The target was a DNA-binding MarR family transcriptional regulator from Actinomycetes: MTEGPLASPGFWLHHAALRWRAELDRRLREVGLTPTQFLLLASTGWVEHTQGAPTQQQVAQTAGADRMMTSKVVKNLEDAGLLRRTPDPSDARAYRLQLTPAGRRTARKAIAIAAELDKELFGDNPASLRDMLQAIAEG

The starting design was a 76-residue minibinder: SDEIRRILEELKATLAQAEEAAGGDKNAQEAVSLMQFLRSYFYGAFKNGDFDPGNEEADLRELHAAAKELLAKLRQ

Predicted starting complex, target first:
């Protein structure tokens, strides 16, 4: 049968995304992270790397997470000893985020895990596929 | 230690050479960028006095080896 869902690129995009998410979640368990925790922890490191001294708002924006979700997950990461919140010098009700030594190790390992999964699923030369997917996602 | 500092500086130099060798190759540039980002975690720990050799040295050496392999591949 050449018709039906098996002929659709959208069908295979959907199944590929499900496979990718399931594999990422499974592998992130090796470092004790959910995908959301991973995004926030890695985003904290990224903002620190590119801009220094990240605020909680900058991290949330980078991770694509809303304010309430960010607050809950940041608290969970702090309770797990992976990051520390400190008051913003200019606003005692706002926070800056800092990775702890354990948080830096965990983030580094998680980023490597995600990159390896991408290599296994998409190969060594993903740029054309990524450009296509990005164009679709951005409309 | 002086050994960790040496590895971090050699890795920085290797990744700079790989970035140059990658030129306009988008896939190679992204691989270099990822390795530079990973190096920043080791360097941050080292700079802050938080580098723990027992937990991190083997991973740092593995990253350095991967960077050298990437550079060699790009120069072929």
């Amino acid at each position: 049968m050449t018709e039906g869902p098996l002929a659709s690129p959208g069908f295979w995009l959907h199944h590929a995304a499900l496979r990718w998410r399931a594999e990422l979640d499974r592998r992130l368990r090796e470092v004790g992270l959910t995908p959301t925790q991973f995004l926030l922890l890695a985003s904290t490191g990224w903002v620190e790397h590119t801009q220094g001294a990240p605020t909680q708002q900058q991290v949330a924006q980078t991770a694509g997470a809303d304010r309430m979700m960010t607050s809950k997950v940041v608290k969970n990461l702090e309770d797990a000893g992976l990051l520390r919140r400190t008051p913003d010098p200019s606003d005692a009700r706002a926070y800056r985020l800092q990775l702890t030594p354990a948080g830096r190790r965990t983030a580094r390992k998680a980023i490597a895990i995600a990159a390896e999964l991408d290599k296994e699923l998409f190969g060594d030369n993903p740029a054309s596929l990524r450009d296509m997917l990005q164009a679709i996602a951005e409309g | 230690s002086d050994e960790i500092r040496r590895i971090l500086e050699e890795l920085k130099a290797t990744l700079a050479q790989a970035e140059e060798a990658a030129g306009g190759d988008k896939n190679a540039q992204e691989a270099v960028s990822l390795m530079q980002f990973l190096r920043s975690y080791f360097y941050g720990a080292f700079k802050n006095g938080d580098f723990d050799p027992g937990n991190e040295e083997a991973d740092l050496r593995e990253l350095h080896a991967a960077a050298k392999e990437l550079l060699a591949k790009l120069r072929q």

The site was largely helical, with a patch formed by target Gly45, Trp46, His49 and Ile111 beside a basic stretch carrying Arg104, Arg105 and Arg108. The binder's second helix lay across this surface and reached target Ala127, Arg130 and Asp131, while a loop and the third helix presented acidic side chains to the basic stretch. All structures and binding outcomes were computed rather than measured. Each mutant carried swaps in the binder and was compared with the parent sequence, meaning the best design at that point.

Per the model, p.Tyr41Leu probably enhanced recognition of the target by a wide margin. The tyrosine, on the second helix, had lain against target Leu99, Arg104, Ala107, Arg108 and Ile111, whereas leucine touched only Ala107 and Arg108. Since contacts were lost, the gain may have reflected an easier fit for a compact aliphatic side chain than for a bulky ring. The swap was carried forward.

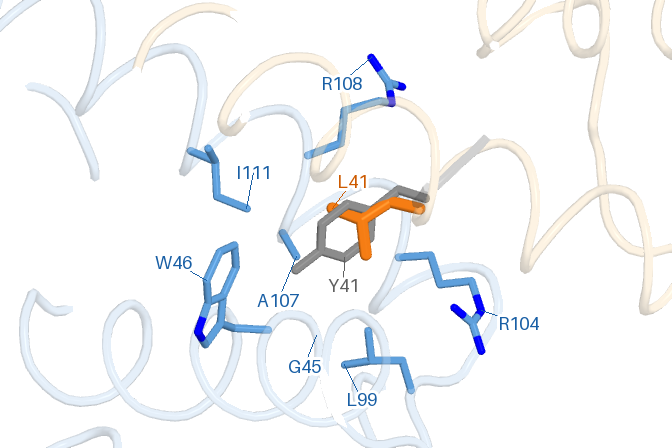
The p.Tyr41Leu swap, with the old side chain in gray, the new one in orange and target residues, including Ala107, Arg108 and Ile111, in blue. The close-ups each come from a single predicted structure, whose polar contacts are dashed; the description keeps to bonds found in a majority of the models.

With p.Asn27Leu/p.Ser33Asp, the predicted interaction was undermined. Binder Asn27 had rested against target Asn125 and Ala127 and hydrogen-bonded to the Ala127 backbone. Leucine, whose side chain cannot make that bond, kept only Asn125, and binder Asp33 lost the serine's faint contact with target Trp46. A new salt bridge between binder Glu56 and target Arg105 apparently did not compensate.

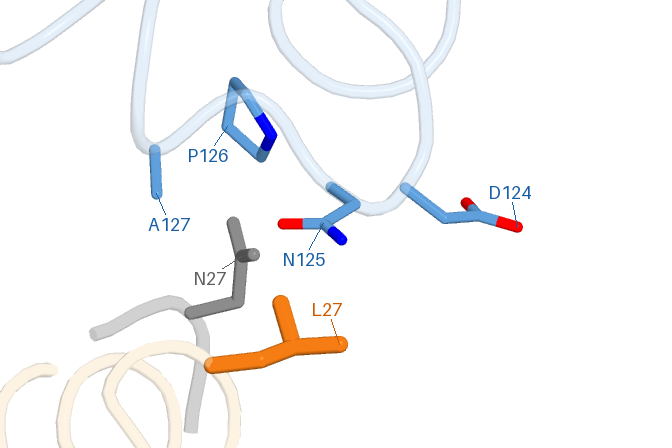
The p.Asn27Leu swap beside target Asp124, Asn125, Pro126 and Ala127.

The mutant p.Leu34Glu/p.Gln36Lys/p.Ser40Trp was predicted to bind more loosely than the parent sequence. Binder Ser40 had touched only target His49, and tryptophan added Gly45, Glu48 and Arg104. Binder Lys36 remained peripheral, while Glu34 lost the leucine's light contact with target Ile111 and Ala115. Contacts grew around target Pro101 and Arg105, but binder Asn27 let go of Asn125 and Ala127, suggesting that one end of the interface had gained at the other's expense.

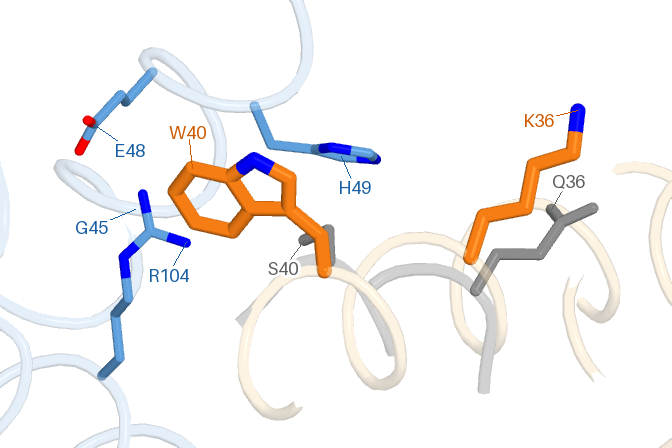
The p.Ser40Trp and p.Gln36Lys swaps with target Gly45, Glu48, His49 and Arg104.

The combination p.Gly24Asp/p.Leu38Gln/p.Ala45Leu seemed to help modelled binding and became the parent sequence. Binder Ala45 had only grazed target Arg104, but leucine reached Pro101, Arg104 and Arg105. Binder Asp50 and Asn55 gained backbone hydrogen bonds with target Arg105 and Arg108, respectively, and Glu56 paired with Arg105. Binder loop position 24 made no stable contact either way, and Gln38 gave up the leucine's packing against target Arg108 and Ile111. Leu45 was thus a plausible contributor, although its effect was not isolated.

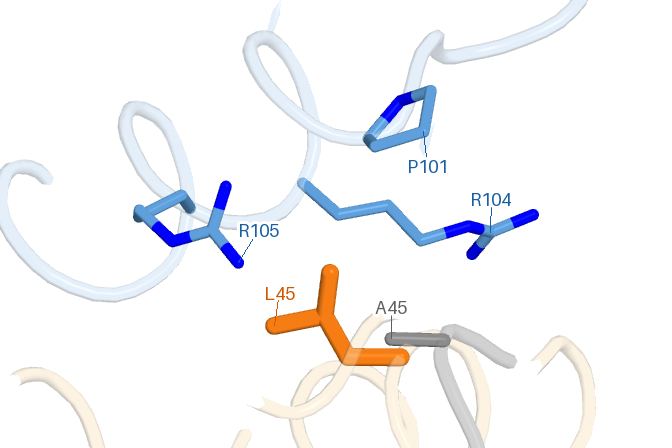
The p.Ala45Leu swap facing target Pro101, Arg104 and Arg105.

The model suggested that p.Phe42Glu left affinity lower than before. Like the phenylalanine, glutamate lay against target Arg108, and it added a salt bridge. However, binder Asn55 lost its hydrogen bond to that arginine, and Glu56 its salt bridge. An aromatic ring can shelter an arginine without competing for its polar partners, which may explain why it suited this position better than a complementary charge.

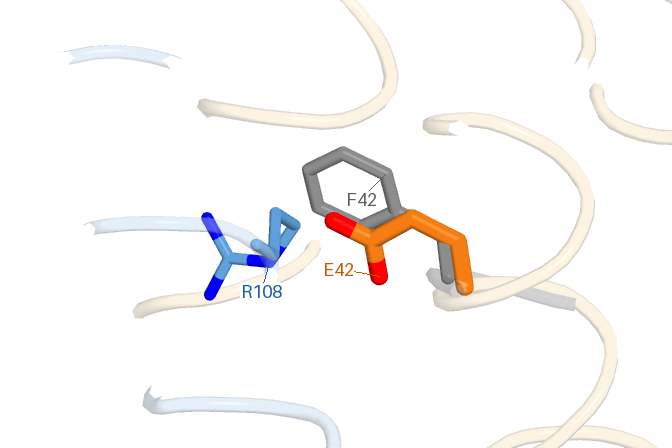
The p.Phe42Glu swap next to target Arg108.

According to the model, p.Leu34Pro/p.Leu41Arg/p.Phe42Lys probably impaired recognition severely. No reliable complex was obtained, so the new contacts were unknown. Binder Leu41 and Phe42 had both lain against target Arg108, where positive charges could be repelled, and proline at position 34 could have distorted the second helix.

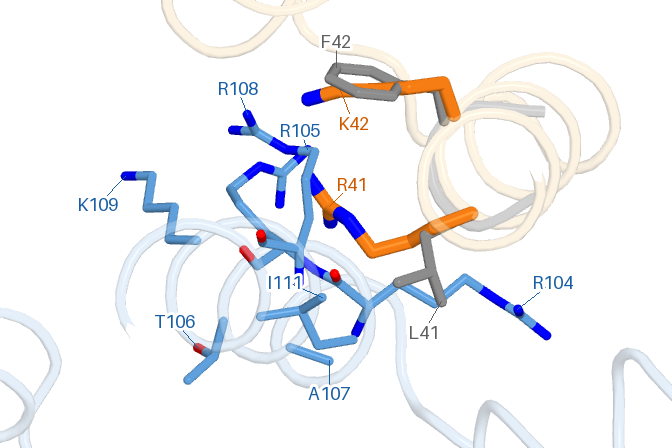
The p.Leu41Arg and p.Phe42Lys swaps, overlaid on the parent's pose, near target Arg104, Ala107, Arg108 and Ile111.

Owing to p.Glu30Asp/p.Asn55Gly/p.Glu56Ile, the computed interaction was weakened. Binder Asp30 preserved the salt bridge to target Arg130, but on the third helix Gly55 lost the hydrogen bond to target Arg108, and Ile56 lost the salt bridges to Arg105 and Arg108. The bond between binder Asp50 and target Arg105 also disappeared. Loss of this polar network was the likeliest cause.

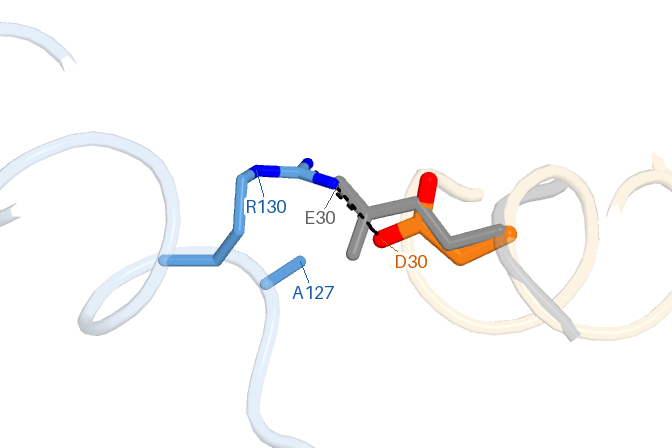
The p.Glu30Asp swap with target Ala127 and Arg130.

The mutant p.Glu30Thr/p.Gln38Thr/p.Glu56Gln was expected to bind far more loosely than the parent sequence, and it could not be placed on the target with confidence. It removed the charges that had paired with target Arg130, Arg105 and Arg108. It also put β-branched threonines, which are relatively poor helix formers, into the second helix. Either change could have contributed.

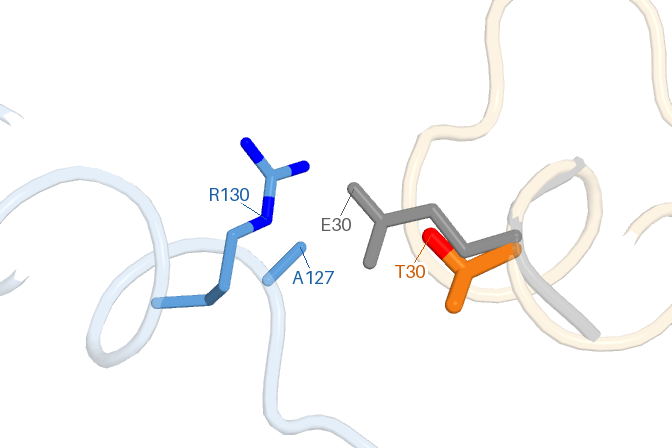
The p.Glu30Thr swap, set onto the parent's pose, with target Ala127 and Arg130.

The combination p.Glu30Asp/p.Phe37Asn/p.Glu56Leu appeared to hurt predicted binding greatly, leaving no dependable bound arrangement. Binder Phe37 had covered target Gly45, Trp46, His49 and Ile111, a patch that a small, polar asparagine would probably fill poorly. Binder Leu56 also lacked the charge needed to pair with the target's arginines, so the loss could not be assigned to position 37 alone.

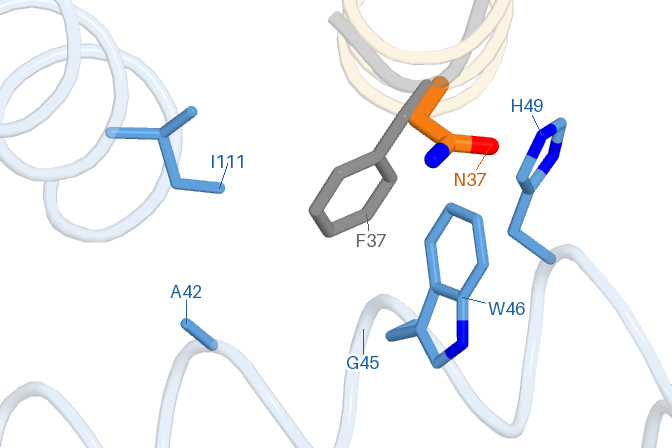
The p.Phe37Asn swap, superimposed on the parent's pose, among target Ala42, Gly45, Trp46, His49 and Ile111.

The model indicated that p.Glu30Gly left affinity about where it was. The glutamate's salt bridge to target Arg130 gave way to a glancing contact, implying that this ion pair contributed little, as is common for charges near solvent. The parent sequence was retained.

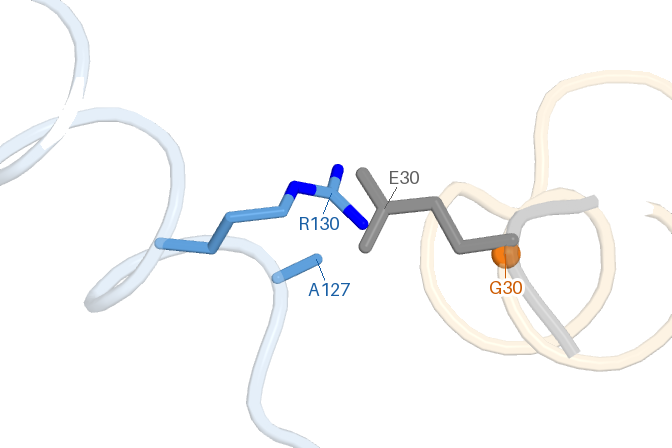
The p.Glu30Gly swap opposite target Ala127 and Arg130.

Per the model, p.Ser40His/p.Leu45Val probably impaired recognition of the target. Binder His40 kept the contact with target His49 and added a hydrogen bond to Glu48, while binder Gln38 engaged target Arg108. The shorter Val45, however, retained target Arg104 without reaching Pro101 or Arg105, and the backbone hydrogen bonds involving binder Asp50 and Asn55 were lost. These losses may have outweighed the gains.

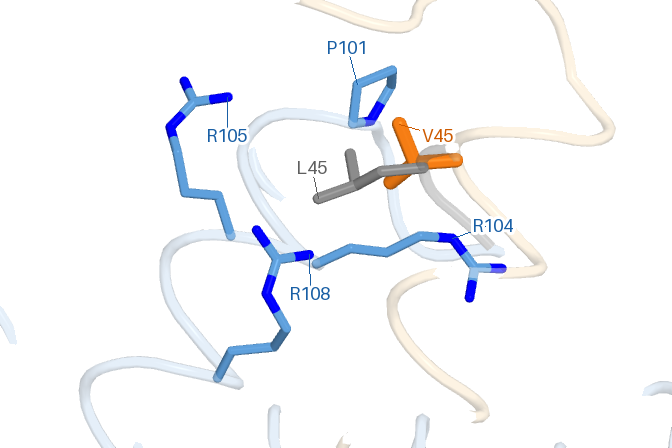
The p.Leu45Val swap with target Pro101, Arg104, Arg105 and Arg108.

As a result of p.Glu30Asp/p.Leu45Asn, the predicted interaction was reinforced, and both swaps were carried forward. Binder Asn45 gave up the leucine's contact with target Arg105 but stayed against Pro101 and Arg104, adding hydrogen bonds to the Pro101 backbone and to Arg104. Binder Asp30 still paired with target Arg130, although Glu56 lost its bridge to Arg108. Given the tolerance of position 30 to glycine, the new hydrogen bonds offered a reasonable explanation, but the swaps were not tested separately.

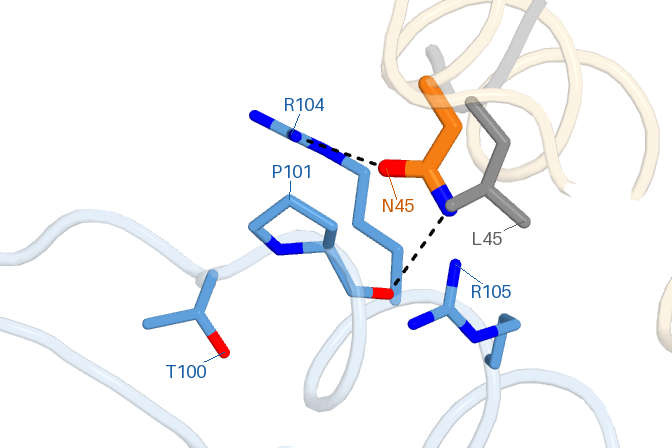
The p.Leu45Asn swap beside target Thr100, Pro101, Arg104 and Arg105.

The model suggested that p.Asn45Arg left affinity far lower than before, and it produced no trustworthy complex. The asparagine had fitted against target Pro101 and Arg104 and hydrogen-bonded to both. A long, positively charged replacement presumably crowded this spot or was repelled by target Arg104 and Arg105.

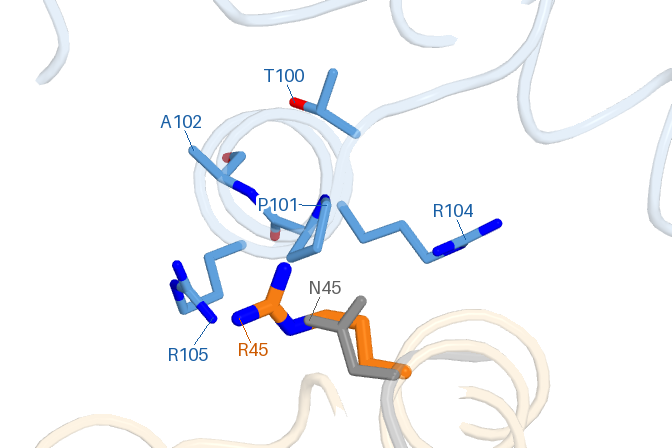
The p.Asn45Arg swap, overlaid on the parent's pose, near target Pro101, Arg104 and Arg105.

The mutant p.Leu41Phe/p.Asn45Leu was computed to be a looser binder than the parent sequence. Binder Phe41 added target Gly45, Leu99 and Ile111 to the leucine's contacts, and Glu56 regained its bridge to target Arg108, while Leu45 traded the asparagine's hydrogen bonds for contact with target Arg105. As with tyrosine, a ring at position 41 touched more of the target in a poorer design, although here the missing hydrogen bonds could equally have been responsible.

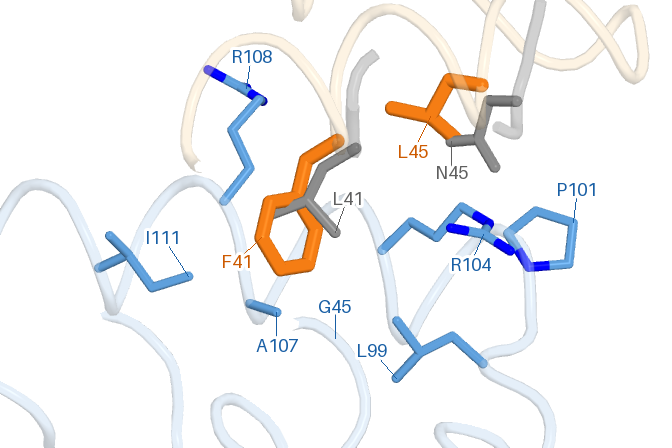
The p.Leu41Phe and p.Asn45Leu swaps amid target Gly45, Leu99, Pro101, Arg104, Arg108 and Ile111.

The combination p.Lys26Phe/p.Asn27Lys/p.Asp50Ile seemed to damage modelled binding badly. In the parent sequence, binder Lys26 had paired with target Asp131, Asn27 had bonded to the target's Ala127 backbone, and loop residue Asp50 had engaged target Pro101 and Arg105. Polar contacts at both ends of the site were therefore at risk, but without a credible bound structure their roles could not be separated.

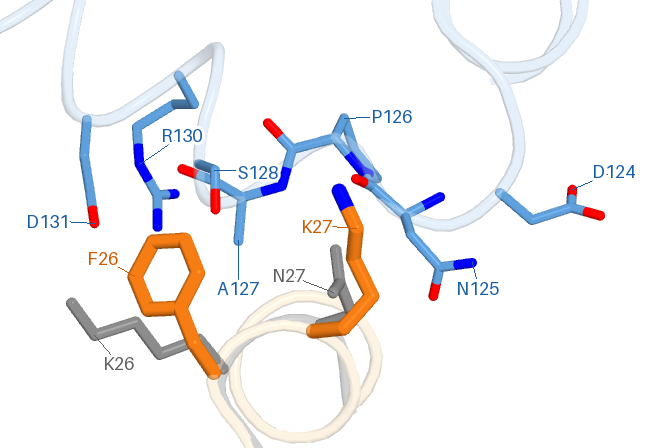
The p.Lys26Phe and p.Asn27Lys swaps, set onto the parent's pose, with target Asn125, Ala127, Arg130 and Asp131.

According to the model, p.Leu34Arg/p.Asp52Pro/p.Asp59Glu probably weakened recognition. Binder Arg34 lost the leucine's slight contact with target Ile111 and Ala115, and loop position 52 remained marginal. Binder Glu59 kept the salt bridge to target Arg108 but no longer nestled against it. Because binder Gln38 and Asp50 gained interactions with target Arg108 and Arg105, respectively, the contacts did not clearly explain the decline.

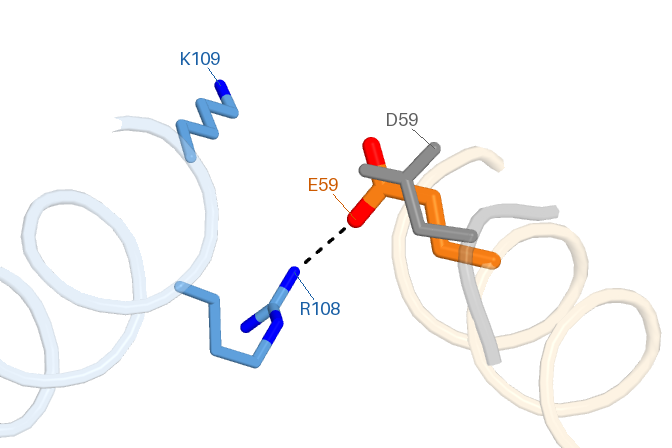
The p.Asp59Glu swap alongside target Arg108 and Lys109.

The best design overall, predicted to bind far better than the start, was p.Gly24Asp/p.Glu30Asp/p.Leu38Gln/p.Tyr41Leu/p.Ala45Asn: SDEIRRILEELKATLAQAEEAAGDDKNAQDAVSLMQFQRSLFYGNFKNGDFDPGNEEADLRELHAAAKELLAKLRQ

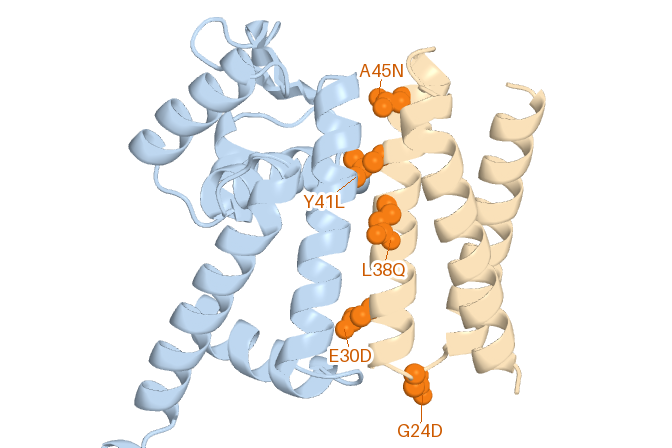
The final complex, with the target in pale blue, the binder in pale orange and the side chains that differ from the start as orange spheres.

Taken together, the predictions favored a binder whose second helix placed Phe37 on the target's Trp46 and Ile111 patch, a compact leucine at position 41 and an aromatic Phe42 against target Arg108. At position 45, the best design used a neutral asparagine that both packed and hydrogen-bonded at target Pro101 and Arg104. Around this core, the favored designs kept binder Asp50, Asn55, Glu56 and Asp59 facing the basic stretch, and Lys26 and Asn27 facing target Asp131 and Ala127, although that evidence came from combined swaps. Binder position 30 tolerated the loss of its charge.

The predictions disfavored tyrosine at binder position 41, glutamate at 42 and arginine at 45, each tested alone. Mutants that replaced binder Leu34, enlarged Ser40 or neutralized Glu56 also fared worse, always alongside other swaps. Side chains that fitted their position while preserving neighboring polar bonds appeared to matter more than those that simply touched more of the target.